User: What chemical problem does this site on the LexA repressor DNA-binding domain-containing protein pose for an antibody Fv?

Target: MNIRGDHLTEREERILKCIREVIAERGEAPTIREIGRSVGLSSLSSVAYHLEQMEQLAVIRHAER

Starting design: VH: QVQLVQSGAEVKKPGSSVKVSCKASGGIVSLLLISWVRQAPGQGLEWMGWIVSALGKTNYAQKFQGRVIITADESSNTAYMELNSLKSEDTAVYYCAKARGEESGEYVVFDGGAFDIWGQGTMVTVSS VL: DIVLTQTPLSLPVSLGDQASISCRSSQSLVSAVGDNYLHWYLQKPGQSPKLLIYKASNRASGVPDRFSGSGSGTDFTLKISRVEAEDLGVYFCSQGSYNYTPTFGAGTKLELK

A model of the two together, with the target as the first chain:
Amino acid sequence: MNIRGDHLTEREERILKCIREVIAERGEAPTIREIGRSVGLSSLSSVAYHLEQMEQLAVIRHAER
Amino acid sequence: QVQLVQSGAEVKKPGSSVKVSCKASGGIVSLLLISWVRQAPGQGLEWMGWIVSALGKTNYAQKFQGRVIITADESSNTAYMELNSLKSEDTAVYYCAKARGEESGEYVVFDGGAFDIWGQGTMVTVSS
Amino acid sequence: DIVLTQTPLSLPVSLGDQASISCRSSQSLVSAVGDNYLHWYLQKPGQSPKLLIYKASNRASGVPDRFSGSGSGTDFTLKISRVEAEDLGVYFCSQGSYNYTPTFGAGTKLELK
Repeated sequence: MNIRGDHLTEREERILKCIREVIAERGEAPTIREIGRSVGLSSLSSVAYHLEQMEQLAVIRHAER
Repeated sequence: QVQLVQSGAEVKKPGSSVKVSCKASGGIVSLLLISWVRQAPGQGLEWMGWIVSALGKTNYAQKFQGRVIITADESSNTAYMELNSLKSEDTAVYYCAKARGEESGEYVVFDGGAFDIWGQGTMVTVSS
Repeated sequence: DIVLTQTPLSLPVSLGDQASISCRSSQSLVSAVGDNYLHWYLQKPGQSPKLLIYKASNRASGVPDRFSGSGSGTDFTLKISRVEAEDLGVYFCSQGSYNYTPTFGAGTKLELK
């Protein structure tokens, strides 16, 4: 079963836009802190939570470490 | 530049299975979002499912759930689509395609509905 | 279960004509931040589909600027300002994002009169 009723939240759409824009401008991803400032989240763990949710939906993937 | 090269045409009997391969070059298959899309003769395109092997994630169209298995093999840099219990209406050209993505040093952002690189297609004919 | 309805299904043209193809979605395709997840492909005879336009209006790499996409929400248009012989084939609209099961329109055949 595909539970596609849970799409990106509005905040996660803004995170995605931030990531795309920074990659377009600089060729590298924004930091977690930059994402937080861009979308109004002061907690780094809140940003990390959203990035994890986005990864679970295959919207993003971490590059190899 | 990523390229996708698929296995050759197949003729199958009803009730059998087919496994189509999609070999990537210019990229690592496990890091791509690979979709499978089919096109019956004279008809439109039908999405079957996708895989992001590095995430351990697959997603199948409801129509094919239970009949389709999409996998990837890192050692051969190849994705596979297996369709079981074949029927005559499964006669189609089967394509693999990769989603458009934006890459950086830390993240890859997938654009899961826009497919920018397609394999050449594999004709699968199901007849008795 | 998003249905895409393309019009027309067949579009006869002369070389040099403007061409316009419509795609209507059964549901809105706009995201909370204004992105429209509607894409356009061209499939030439005997070939795989080729991405022309992604997210309603962005030309894919290598696509000539005579192709343009527009629209928002449920109504989308692909325009070709001056049809060339290499533009002939079947045009598909497609909806899709990481949150939707991708679907395709039935296609519009662009062909010579």

Reply: The site mixes helices carrying both charged and hydrophobic side chains with an exposed strand edge. A binder has to cover the nonpolar surface while satisfying nearby charges and backbone groups. All structures and binding outcomes here come from computed predictions of the interface, not from measurement.

Numbering is sequential along each chain. Binder residues are marked VH or VL, and unmarked residues belong to the target. At the start, CDR-H3 pairs its backbone with Val59, Arg61 and Ala63, while VH Asp111 and VL Asp35 form salt bridges with Arg20. Each trial is compared with the reference, the best design so far.

User: What does VH Leu31Lys do in CDR-H1?

Reply: It ranks better and becomes the reference. Lysine keeps leucine's backbone hydrogen bond and contact with Arg61 but loses the contact with Glu64. Elsewhere, VH Glu102 gains a salt bridge with Arg20, and VH Val109 leaves Ile60. Nothing at the mutated position clearly explains the gain.

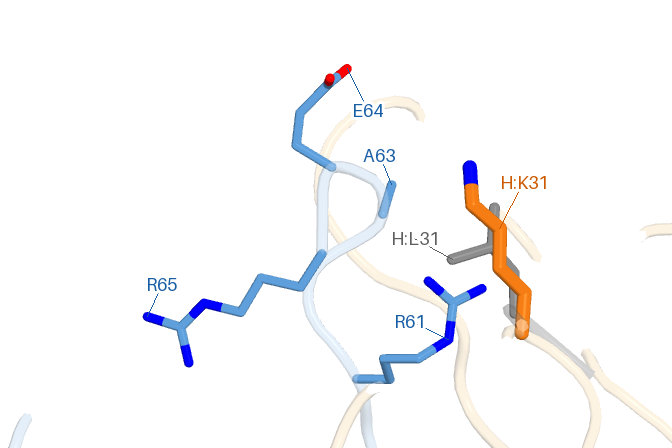
VH Leu31Lys near Arg61 and Glu64, with the old side chain gray, the new one orange and target residues blue. In every panel, a dashed line is a polar contact in that particular model; the text follows the consensus of the predictions, so the two can differ.

User: And VH Ser104Asn in CDR-H3?

Reply: This is expected to reduce affinity, so serine stays. Serine nestles against Ile23, Glu28 and Ala29, whereas asparagine keeps only Ile23. The bridge from VH Glu102 to Arg20 also goes. The larger amide may fit poorly against this target loop.

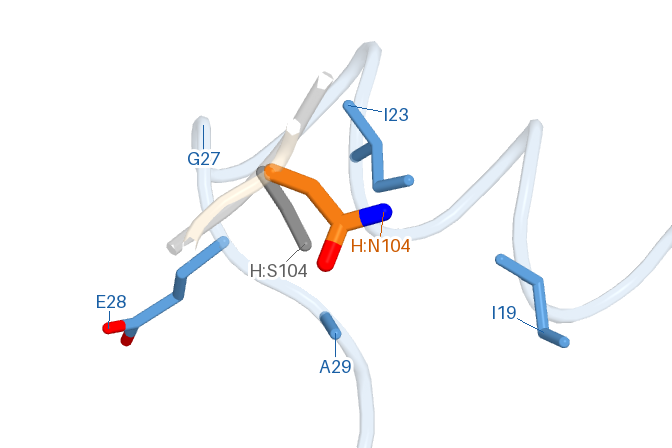
VH Ser104Asn with Ile23, Glu28 and Ala29.

User: What about VH Glu102Tyr, Glu103Lys and Tyr107Trp together?

Reply: The result is a far poorer predicted binder and is dropped. In the reference, VH Glu102 pairs with Arg20, VH Glu103 grazes Ile23, and VH Tyr107 lies against Ala29, Ile60 and His62. The variant cannot be placed reliably on the target, so there are no new contacts to interpret.

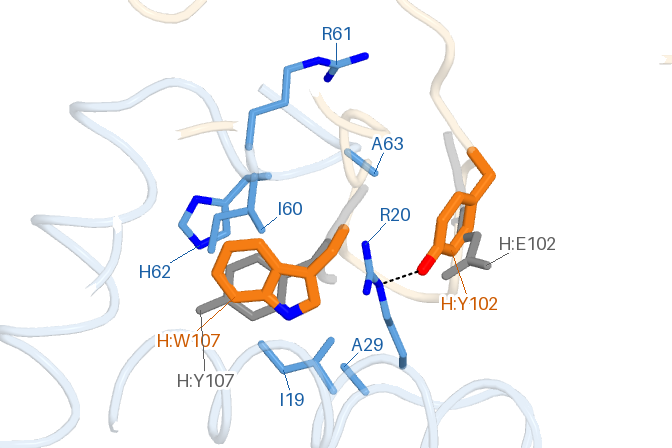
VH Tyr107Trp and Glu102Tyr with Arg20, Ile60 and His62.

User: How do VL Tyr100Glu, Thr101Val and Pro102Glu fare in CDR-L3?

Reply: They rank worse, and the reference stands. None of the original residues holds a lasting target contact. VL Glu100 adds a hydrogen bond to His7, but VL Asn99 shifts from His7 to Leu57, VH Tyr107 loses Ala29, and VH Glu102 loses its salt bridge. Together the mutations may disturb how the loops sit.

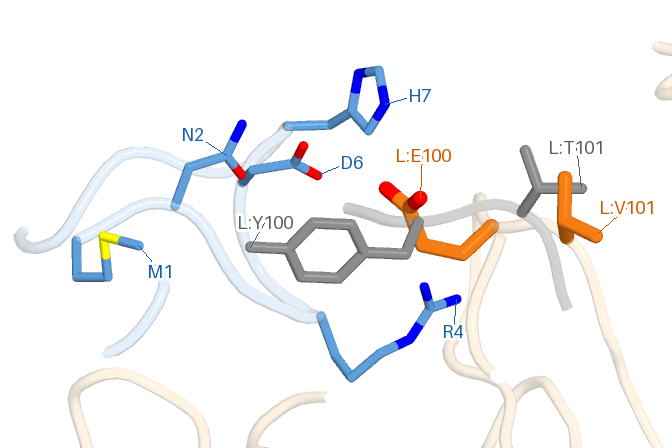
VL Tyr100Glu and Thr101Val near Asp6 and His7.

User: What happens with VH Gly112Ile and VL Ala32Val?

Reply: The pair is expected to enhance affinity and is carried forward. Isoleucine brushes Leu57 and Ala58, where glycine had no stable contact. Valine keeps alanine's contact with Glu10 but not Glu13, which now hydrogen-bonds to VL Tyr37. VL Asn99 reaches Leu8, while a few contacts elsewhere lapse. Extra nonpolar bulk may fill space, though neither mutation can be credited alone.

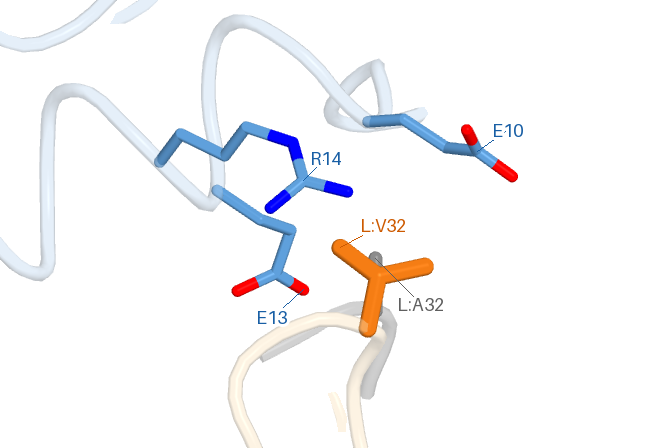
VL Ala32Val with Glu10, Glu13 and Arg14.

User: What does VL Asp35Glu do in CDR-L1?

Reply: Predicted affinity is about unchanged, so aspartate stays. It bridges to Lys17 and Arg20, while the longer glutamate only grazes Arg20. Those bridges seem to add little here, perhaps because water competes for the charges.

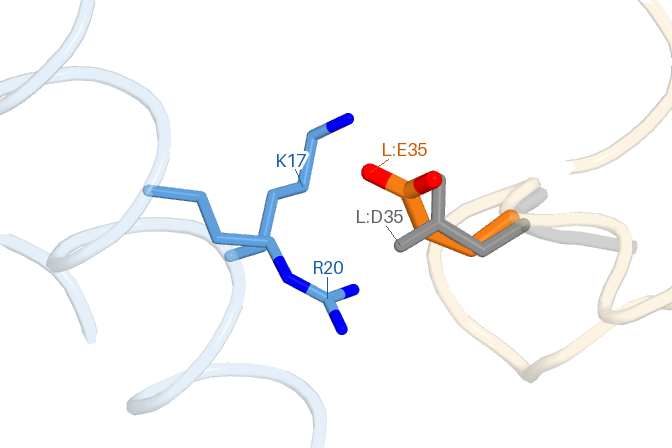
VL Asp35Glu with Lys17 and Arg20.

User: And VH Glu106Pro, Tyr107Glu and Val109Ile?

Reply: This set ranks far worse and is discarded. Proline preserves the backbone bond to Ala63 and adds Ala29, though VH Ser104 loses Ala29. Isoleucine adds Ile19 to valine's Leu16 and Arg20. Glutamate, however, only skims Ala29, Ile60 and His62, which tyrosine covered. Trading a ring for a charge on that surface is a plausible cause, but it is not isolated.

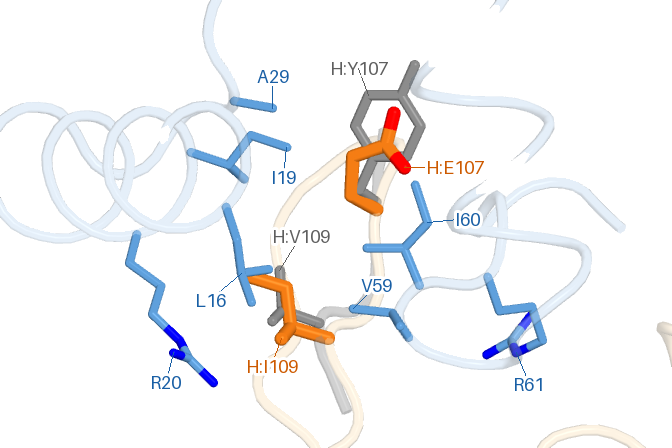
VH Val109Ile and Tyr107Glu with Leu16, Ile19, Ala29 and Ile60.

User: What about VH Lys31Glu, Glu102Phe and Val108Ile?

Reply: A large loss of affinity is predicted, so none is kept. VH Glu31 still touches Arg61 but loses the backbone bond to it and the contact with Arg65. Phenylalanine settles against Arg20, Ile23 and Ala24, where glutamate made little contact. Isoleucine keeps its backbone pairing while its side chain shifts from Ala63 to Arg61. The lost hydrogen bond may matter, though the mutations cannot be separated.

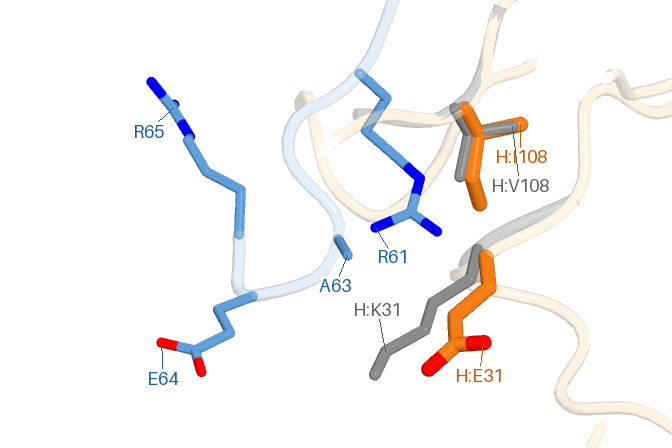
VH Val108Ile and Lys31Glu with Arg61, Ala63 and Arg65.

User: How do VH Glu102Tyr, Gly105Asp and Tyr107Trp fare?

Reply: They give a better predicted binder, the new reference. Tyrosine rests against Arg20 and Ile23, which glutamate only grazed, and aspartate, like glycine, stays peripheral. Tryptophan gives up Ala29, keeps Ile60 and His62, and reaches Leu51 and Arg61. VH Val109 gains Ile19 and Ile60, while Arg20 loses its bonds to VH Asp111 and VL Tyr98.

Broader hydrophobic coverage may outweigh those losses. Both aromatic mutations ranked far worse alongside VH Glu103Lys in an earlier background, so context evidently matters.

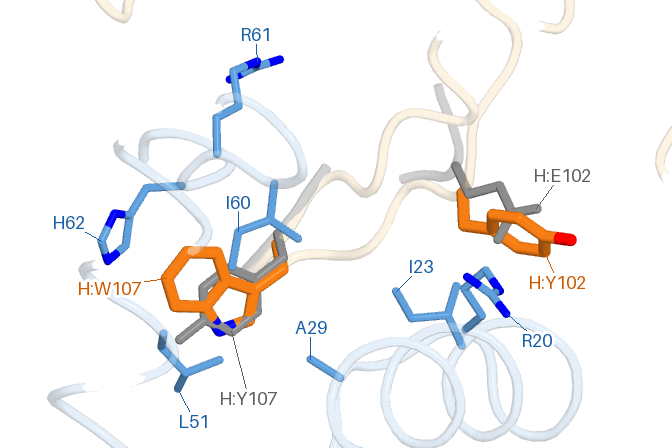
VH Tyr107Trp and Glu102Tyr with Arg20, Ile23, Leu51 and Ile60.

User: What follows from VH Lys57Ser, VH Tyr102Glu and VL Asn99Phe?

Reply: The ranking holds about level, and the reference is unchanged. Serine in CDR-H2 loses lysine's hydrogen bond to Gln56. Phenylalanine loses asparagine's bond to the Leu8 backbone and only brushes His7. Glutamate keeps tyrosine's contacts and bridges to Arg20, as VH Asp111 does again. Gains and losses may cancel.

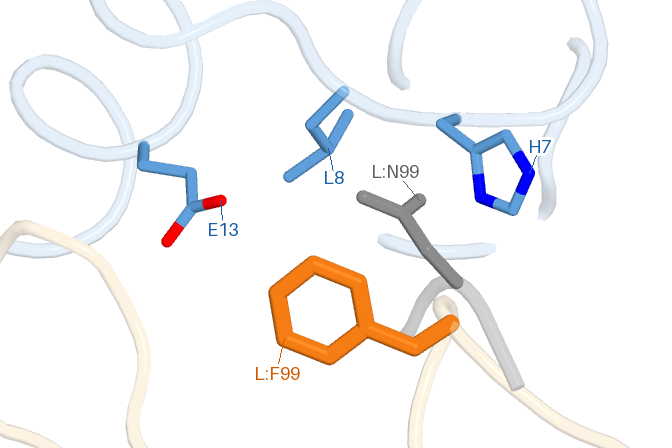
VL Asn99Phe with His7, Leu8 and Glu13.

User: And VH Leu55Asn, Glu106Pro and Trp107Tyr?

Reply: These rank far worse and are left behind. In the reference, leucine meets Glu55, Ala58 and Arg61, glutamate bonds backbone to backbone with Ala63, and tryptophan spans Leu51 to the strand. No dependable bound arrangement emerges for the variant, leaving the cause unresolved.

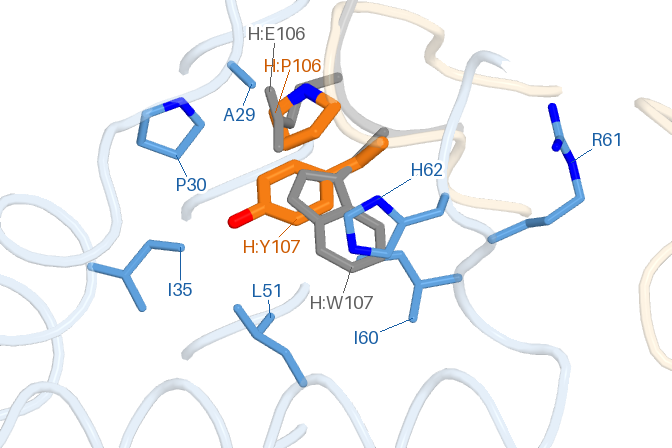
VH Trp107Tyr and Glu106Pro with Ala29, Leu51, Ile60 and His62.

User: What does VH Lys31Leu do on its own?

Reply: It makes no appreciable difference to predicted affinity, so lysine stays. Both residues touch Arg61 and bond to it through the backbone. Lysine's earlier advantage apparently depends on the surrounding design.

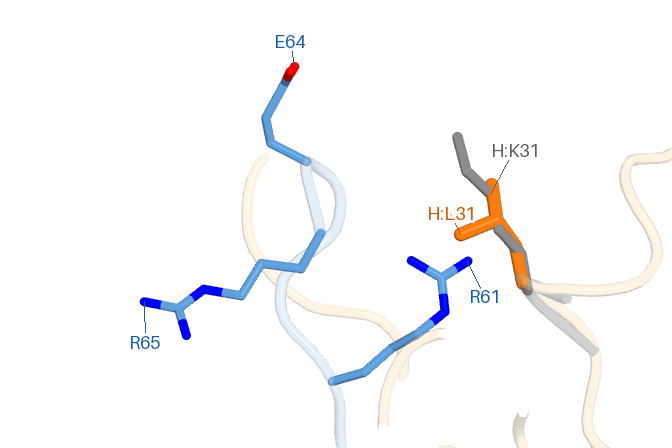
VH Lys31Leu with Arg61, Glu64 and Arg65.

User: What about VH Lys57Ser, VH Val109Leu and VL Asp35Asn?

Reply: They are expected to reduce affinity sharply and are not adopted. Serine again loses the Gln56 bond, and neutral asparagine gives up the Arg20 salt bridge. Leucine meets the same Leu16, Ile19, Arg20 and Ile60 as valine, while VH Asp105 replaces VH Ser104 at Ala29. Since the serine and a loss of that bridge were each tolerated in other variants, leucine's shape or the combination may be responsible.

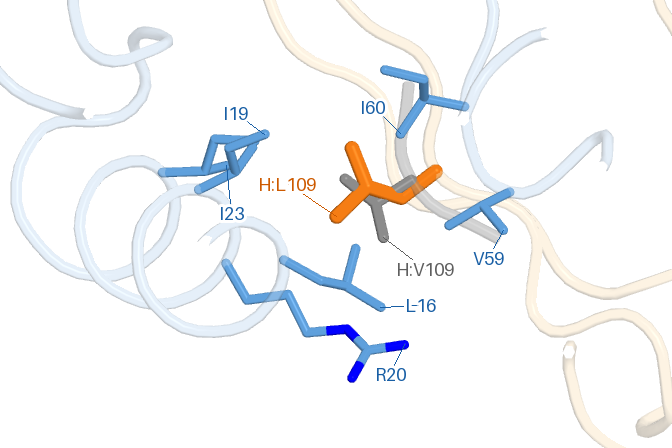
VH Val109Leu with Leu16, Ile19, Arg20 and Ile60.

User: How do VH Gly101Gln, VL Asp35Glu and VL Thr101Pro fare?

Reply: This combination ranks better and takes over as the reference. Glutamate retains aspartate's bridge to Arg20, VL Val32 loses a contact with Glu13, and neither position 101 engages the target steadily before or after. The contacts do not explain the gain. Replacing glycine and introducing proline could stiffen the loops, but that is conjecture.

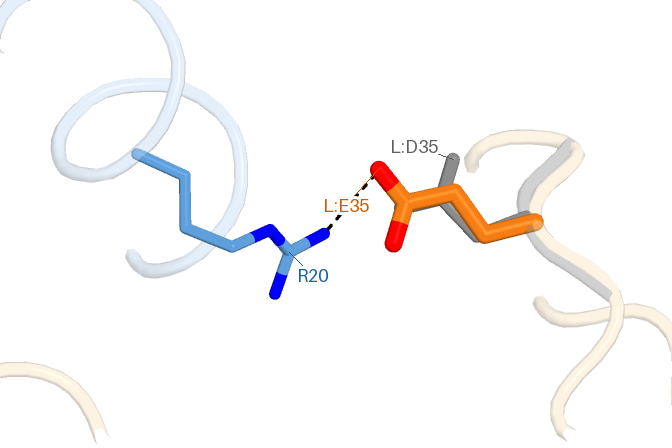
VL Asp35Glu with Arg20.

User: And VH Glu103Lys alone?

Reply: It is a comparable predicted binder and is not kept. Either side chain only grazes Ile23, and VL Val32 regains Glu13. Charge here seems unimportant in this background, so this mutation alone is no clear explanation for the earlier large drop.

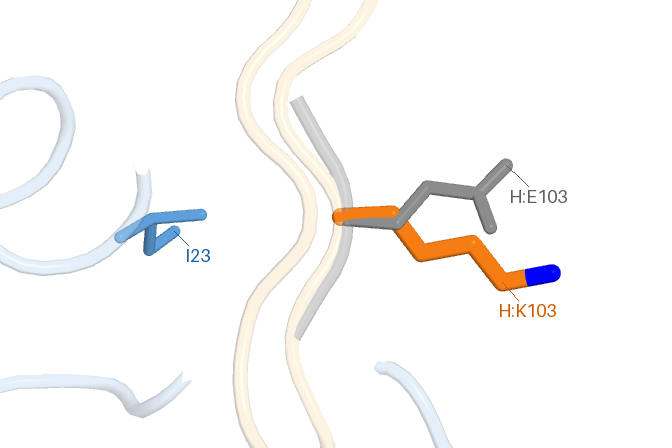
VH Glu103Lys with Ile23.

User: What does VH Ser53Ala do in CDR-H2?

Reply: The ranking is essentially unchanged, and serine stays. Neither residue has a lasting target contact, so removing the hydroxyl costs no interface bond.

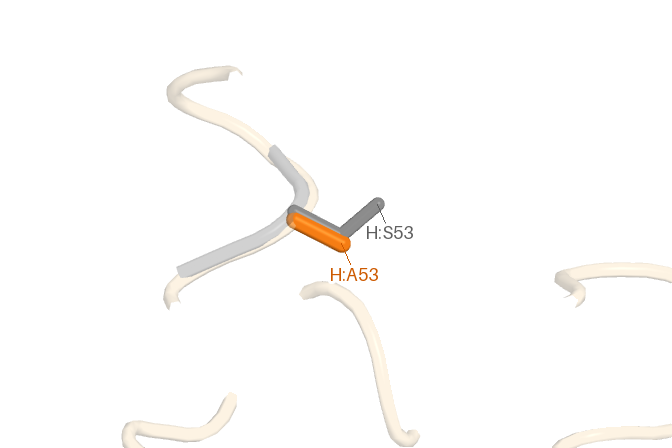
VH Ser53Ala, with no target residue close enough to draw.

User: What about VH Lys31Trp, Leu33Val and Val108Asp?

Reply: They make a much poorer predicted binder and are dropped. Tryptophan touches Arg61 but loses the backbone bond, and VH Val33 lacks leucine's light contact with Ala58. Aspartate keeps its backbone pairing but trades valine's nonpolar contacts with Arg61 and Ala63 for salt bridges to Arg61 and Arg65. Those bridges may not repay the cost of stripping water from the charges, though any of the mutations could contribute.

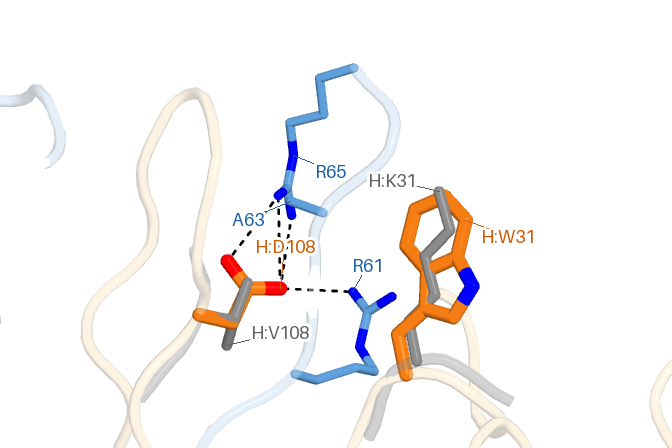
VH Val108Asp and Lys31Trp with Arg61, Ala63 and Arg65.

User: And VL Ala60Phe in CDR-L2?

Reply: Expected affinity stays about the same, as does the reference. Neither side chain engages the target, so the ring adds nothing evident to the interface.

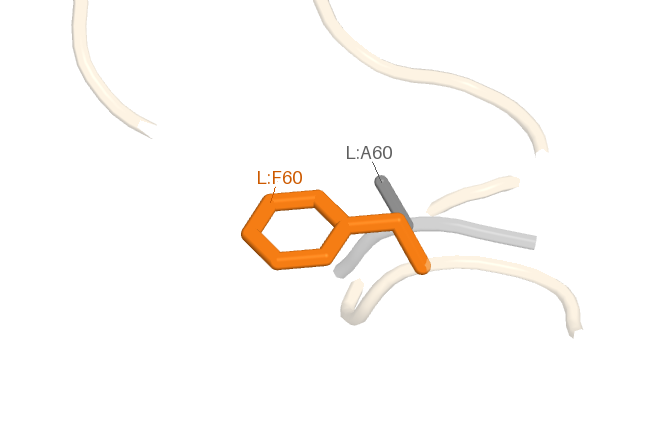
VL Ala60Phe, with no target residue near enough to show.

User: Which design is best overall?

Reply: The one carrying VH Leu31Lys, Gly101Gln, Glu102Tyr, Gly105Asp, Tyr107Trp and Gly112Ile, with VL Ala32Val, Asp35Glu and Thr101Pro. It ranks far better than the start, and its interface is predicted with confidence.

Final design: VH: QVQLVQSGAEVKKPGSSVKVSCKASGGIVSKLLISWVRQAPGQGLEWMGWIVSALGKTNYAQKFQGRVIITADESSNTAYMELNSLKSEDTAVYYCAKARQYESDEWVVFDIGAFDIWGQGTMVTVSS VL: DIVLTQTPLSLPVSLGDQASISCRSSQSLVSVVGENYLHWYLQKPGQSPKLLIYKASNRASGVPDRFSGSGSGTDFTLKISRVEAEDLGVYFCSQGSYNYPPTFGAGTKLELK

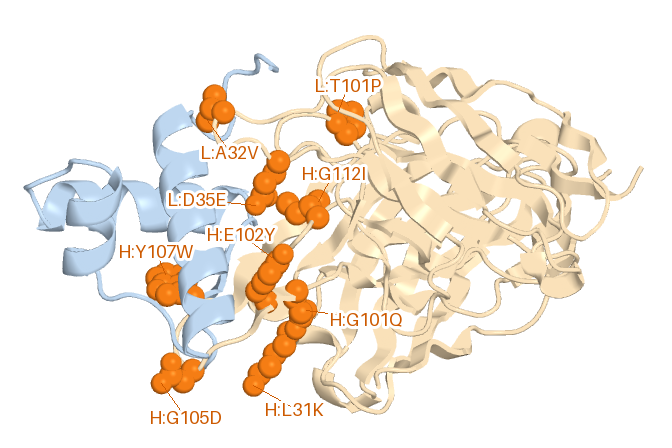
The whole final complex, with the target pale blue, the binder pale orange and side chains that differ from the start as orange spheres.

User: So what does this target want from a binder?

Reply: The predictions favor a CDR-H3 whose backbone, at VH Glu106, Val108 and Phe110, pairs with Ala63, Arg61 and Val59. Around it they favor an aromatic at VH 107 over Ile60 and His62, compact valines at VH 108 and 109, a small serine at VH 104, and nonpolar contact from VH Leu55 and Ile112. VH 31 can be lysine or leucine, both of which keep the backbone bond to Arg61. On the light chain, the favored designs set VL Tyr98 against Leu8, Leu16 and Val59, and an acid at VL 35 near Arg20.

The predictions disfavor asparagine at VH 104. Caution also applies to acids at VH 107 or 108, proline at VH 106, larger residues at VH 109, and glutamate or tryptophan at VH 31, although these ranked worse only in combinations. New salt bridges do not reliably improve predicted binding, so preserving backbone pairing and nonpolar fit comes first.